Reshaping a nanobody against a BON domain-containing protein

The nanobody covered a helix, the loop leading into it and a neighbouring strand on its target, a BON domain-containing protein from Bacteroidota. This surface mixed small hydrophobic side chains with lysines and acidic residues. All structures and binding effects described here came from computation, not from measurement.

Target sequence: MKTTKFLLSMVIVATLFFAGCKPKDADIQAAIQAKQAAGITVAVTKGEVNLTGEVADEAAKAQAEVIAKAEKGAKTVLNNLTVKSADAPVVIAEDLSLIKNVADAAKDFPTVKTEVKNGIVTLTGEIKKASLITFMQRLSVLKPKKIDNKLTIKN

Starting nanobody: QLQLVESGGGLVQAGGSLRLSCTASGSTYIMGWFRQGPGKEREFVAVISTRSGTTYYVDSVKGRFTISRDNAKNTLYLQMNSLKSEDTAVYYCAAITERESSKFDYWGKGTRVTVSS

This is the structural model for those sequences.
């Protein structure tokens, strides 16, 4: 009871004392937090603002940083937000794996150009006749849906 | 750690061309372009392997856009031809640095492309 009255008085005086000039970390945190989208956590230490949580896209991540930087008393902003839809793009795990494996298979054949789409590997450029069978065997092991061979054979 | 910096965005009329660039501060395994149009989710555009240049395109840009890379400059390009209003978006450079990773963990801040009709 006794300490409650004293603590309330100290809090009120301290808040009013700093309201116009140097916001406390707690005041900075509250002001930024109120302006941030749901799912963003704001922490402030000696004017350093740390943003954590997950946002929908890079534009939302950038906007959260702008909001934090605009707040009076924010000295630095550490943007540690993660983007929720980083895996949303249509590049399917199957095609990404095929891209990686085709790229590895083709590294010894620098005159060959490769493209992957929907499990189909398209080959253009040039290859020595002696190398063709080895290269096609490397690709066949990767089990593509189809190999569209448009290579020019060189002797 | 890895920094990706895009450039080359701007305003262009439909049917026009733009070339986007992305400079990487370190080694990458796969680089790509993604885009997010107004009110839309971010979508894949194109990727390229930095080892041998194996490419992959989304259907809507195939034949119009060309992804390429300059290994000496550690720079990724996207040549965009025959631009349509539907191509209006913020374009992001992204990278995978390790063969074992299944995610694009590194992203640029984006460059805005506006195609006016």

Residues are numbered sequentially along each chain, not by an antibody scheme. Each step made one change to the binder in the current lead, the best design up to that point.

1. The first change examined was Y29R, in the first binding loop, where tyrosine had rested against target K100 and hydrogen-bonded to target D104. Predicted binding was greatly diminished by it. The variant found no reliable placement, perhaps because arginine brought a positive charge too close to the lysine.

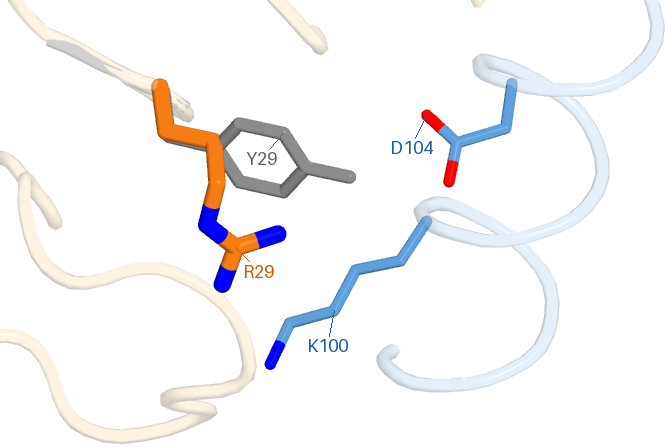
Y29R is overlaid on the earlier pose near target K100 and D104, with the old side chain gray, the new one orange and target residues blue. Each close-up shows one of several predicted models, with close polar atoms joined by dashes; only those that persist from model to model count as bonds in the text.

2. E100Y replaced a glutamate in the third binding loop that only grazed target K100. The variant showed far poorer predicted binding. Its position on the target became uncertain, which so marginal a contact did not explain.

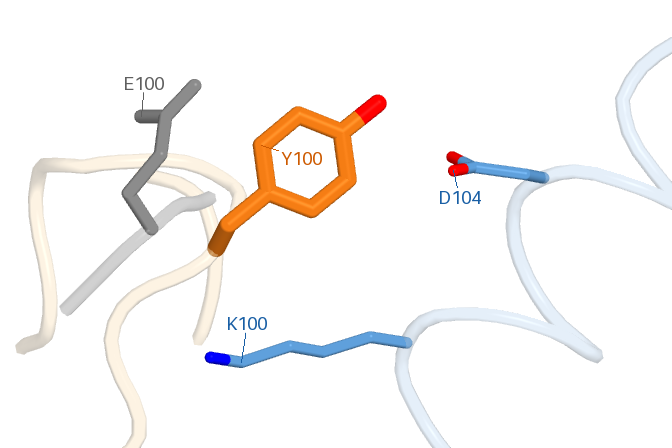
E100Y is overlaid on the earlier pose beside target K100 and D104.

3. G53S added a small side chain in the second binding loop, where glycine had just brushed target T114. In the model, this variant performed better than the current lead and took its place. The serine lay against target K113 and formed a backbone-to-backbone hydrogen bond with target T114, possibly helping the loop settle along the strand.

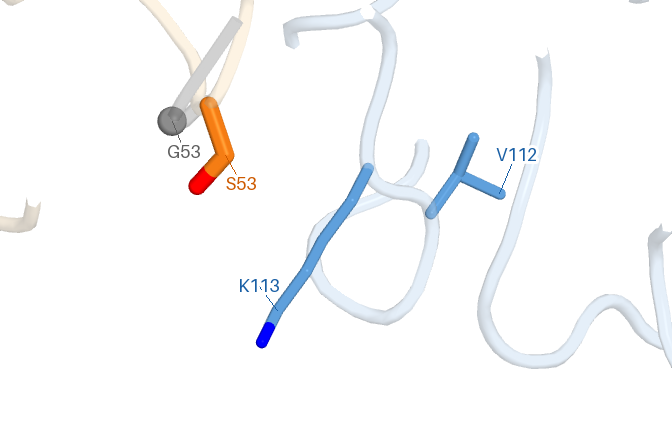
G53S is shown with target V112 and K113.

4. R51K exchanged an arginine that had formed a salt bridge with D104 on the target helix. This form was predicted to grip the target about as tightly, and was not kept. Lysine made no lasting contact and binder S53 lost its new ones, but gains elsewhere, including binder I96 against target L96, may have compensated.

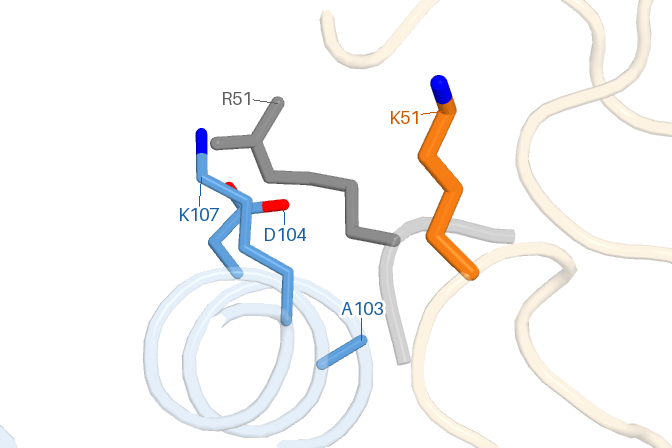
R51K is shown with target A103, D104 and K107.

5. F104L altered a third-loop residue that touched target A88 and shared a backbone hydrogen bond with target A86. On this prediction, the change would make binding much weaker. No dependable bound arrangement emerged. Leucine has the same backbone groups, so the aromatic ring probably mattered, whether for packing or for loop shape.

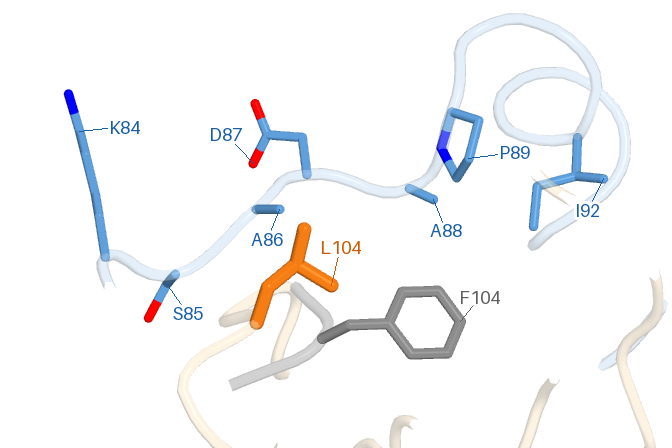
F104L is overlaid on the earlier pose beside target K84 through P89 and I92.

6. Next came T54N, at a threonine nestled between the target's helix and strand, touching I99 and V102 and hydrogen-bonding to T114 and the A103 backbone. Modelled binding was sharply diminished. The variant could not be placed with confidence, suggesting that a longer, more polar amide suited this partly hydrophobic niche poorly.

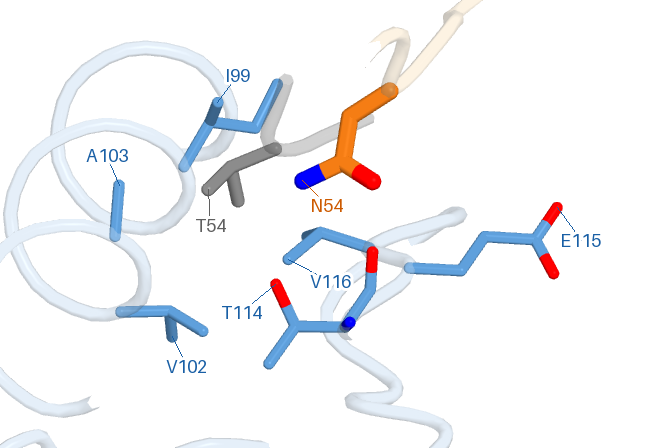
T54N is shown among target I99, V102, A103 and T114.

7. S52I enlarged a serine that sat against target A103 and A106 and hydrogen-bonded to the backbone of the former. The variant showed much poorer computed binding. Isoleucine reached target A106 and K107 but lacked the hydrogen bond, and the salt bridge from binder R51 disappeared. Its bulk likely kept the loop from seating closely.

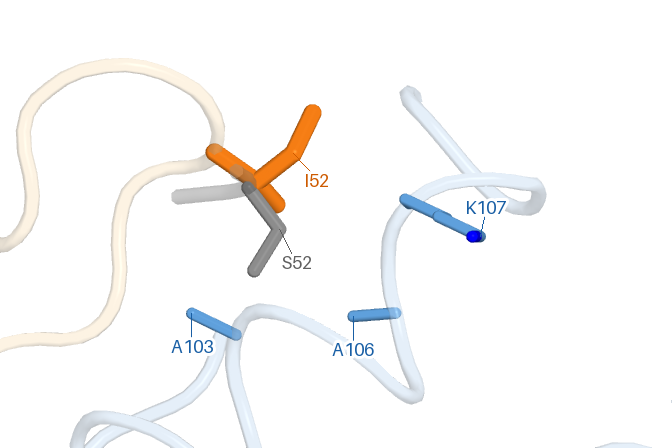
S52I is shown with target A103, A106 and K107.

8. Y56F removed the hydroxyl from a tyrosine that hydrogen-bonded to the target V91 backbone and lay among target I92, D95, I99, V116 and K117. The variant was predicted to perform worse than the current lead. Phenylalanine kept most of the packing but lost its hold on V91, implying that the polar tip contributed.

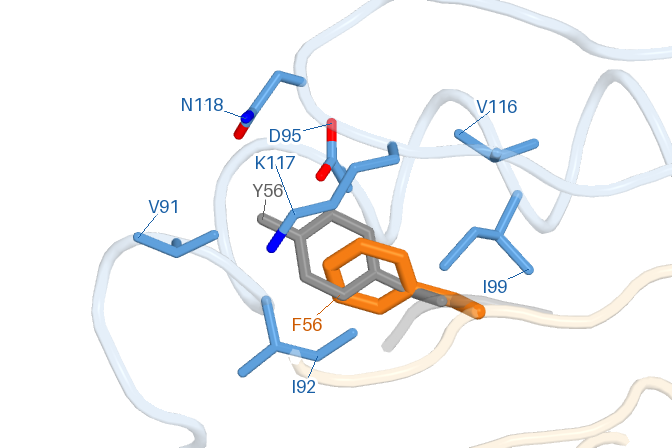
Y56F is shown among target V91, I92, D95, I99, V116 and K117.

9. R51S shortened the arginine paired with target D104. This form was expected to grip far less tightly. Serine found no stable partner, the binder shifted, and its S52 came away from target A103 and A106. Since lysine had been tolerated without the salt bridge, length or positive charge probably mattered more than that particular pairing.

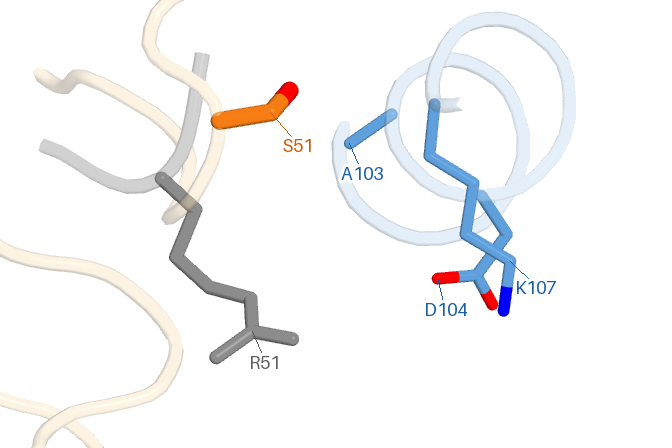
R51S is shown with target A103, D104 and K107.

10. E100Y was tried again, now alongside G53S, with the glutamate still only skimming target K100. On this prediction, it would make binding little different, and it was set aside. Tyrosine also scarcely reached the lysine. The contacts did not explain the contrast with step 2, a warning against generalizing from one background.

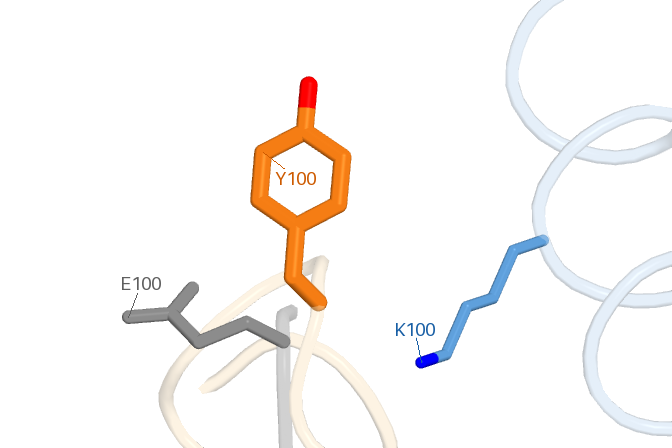
E100Y is shown beside target K100.

11. Y56W was examined at the tyrosine that spanned the target's helix and strand and bonded to its V91 backbone. Predicted binding was enhanced, and the change joined G53S in the current lead. Tryptophan pressed against target I92, D95, I99 and K117 and hydrogen-bonded to D95, while binder I96 met target L96. A broader ring that could still donate a hydrogen bond, unlike phenylalanine, apparently outweighed lost contacts, including those with target P89, V91 and V116.

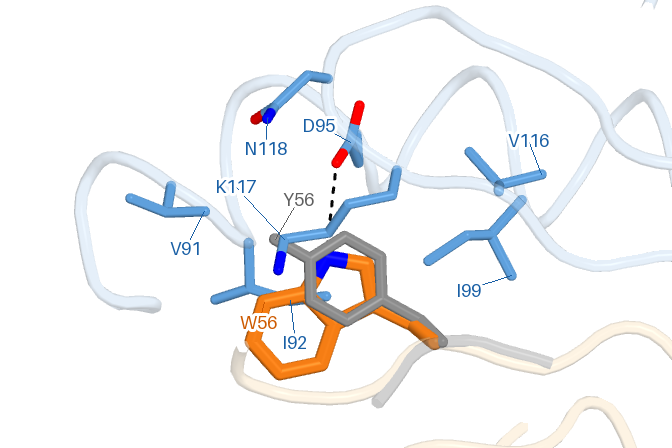
Y56W is shown among target V91, I92, D95, I99, V116 and K117.

12. T55I replaced a threonine whose backbone paired with target T114 and V116 and whose hydroxyl bonded to the T114 backbone. In the model, the variant performed worse than the current lead. Backbone pairing survived, but the hydroxyl bond vanished and the binder moved, losing contacts with target A103 and D104. The hydroxyl may have helped align the loop.

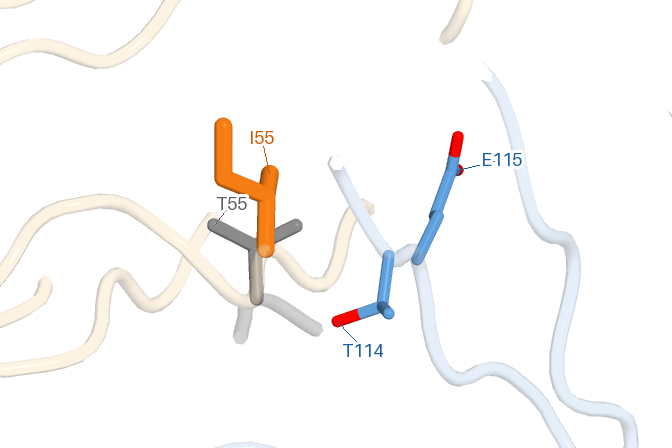
T55I is shown with target T114 and E115.

13. T54S removed a methyl group from the threonine lodged against target I99, V102 and A103. This form was computed to grip much less tightly. Serine still touched A103 and bonded to target T114, but lost I99, V102 and the bond to the A103 backbone. The methyl seemed both to fill space and to orient the hydroxyl.

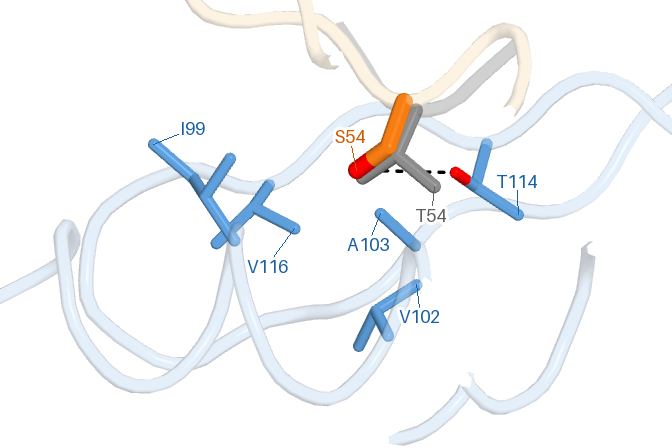
T54S is shown among target I99, V102, A103, T114 and V116.

14. T54L put a larger, purely hydrophobic side chain in the same niche, where threonine had hydrogen-bonded to target A103 and T114. On this prediction, binding would be far weaker. No convincing placement was found, plausibly because leucine crowded the site and offered no hydroxyl.

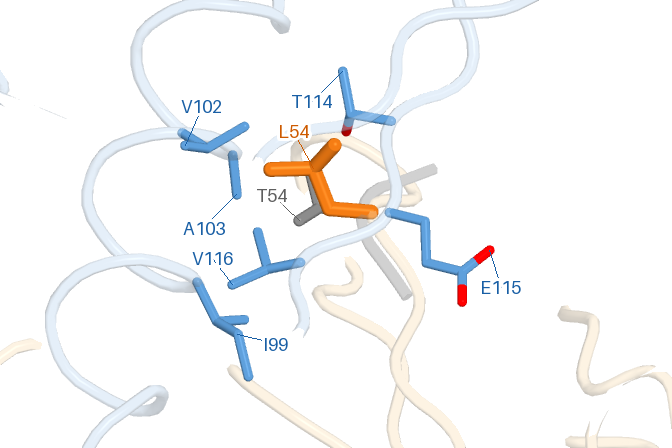
T54L is overlaid on the earlier pose among target I99, V102, A103 and T114.

15. Y29D was examined at the tyrosine lying against target K100. Predicted binding was essentially unaffected, and the change was not adopted. Aspartate formed a salt bridge with that lysine, and binder I30 reached target L96. Charge attraction may simply have replaced ring packing, consistent with arginine faring badly here.

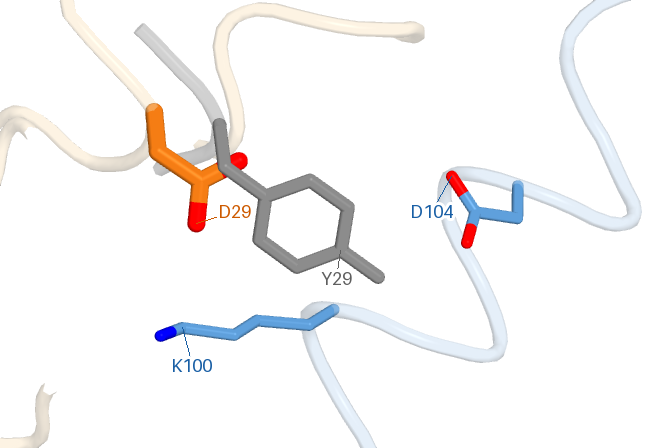
Y29D is shown with target K100 and D104.

The best design overall was G53S/Y56W. It was predicted to bind far better than the starting nanobody, although confidence in its modelled interface was only moderate.

Final nanobody: QLQLVESGGGLVQAGGSLRLSCTASGSTYIMGWFRQGPGKEREFVAVISTRSSTTWYVDSVKGRFTISRDNAKNTLYLQMNSLKSEDTAVYYCAAITERESSKFDYWGKGTRVTVSS

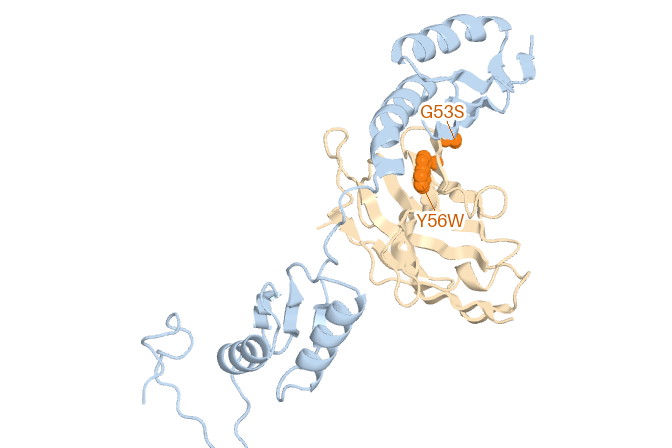
The whole final complex is shown with the target pale blue, the binder pale orange and the side chains changed by G53S/Y56W as orange spheres.

Against this target, the predictions favored a binder whose second loop fitted closely between helix and strand. Binder position 54 needed threonine's compact pairing of methyl and hydroxyl, and position 56 preferred an aromatic hydrogen-bond donor, with tryptophan the best tried. Small hydroxyl-bearing residues suited 52, 53 and 55, a long positive side chain suited 51, and phenylalanine was preferred to leucine at 104. Around this core, binder D59, K62 and R99 formed salt bridges with target K117, E115 and D104 respectively, though no step tested them.

The predictions argued against shrinking or enlarging binder T54, placing isoleucine at 52 or 55, removing the donor at 56, or cutting 51 down to serine. Binder position 29 accepted tyrosine or aspartate beside target K100, but arginine was disfavored, and tyrosine at binder position 100 was neutral at best.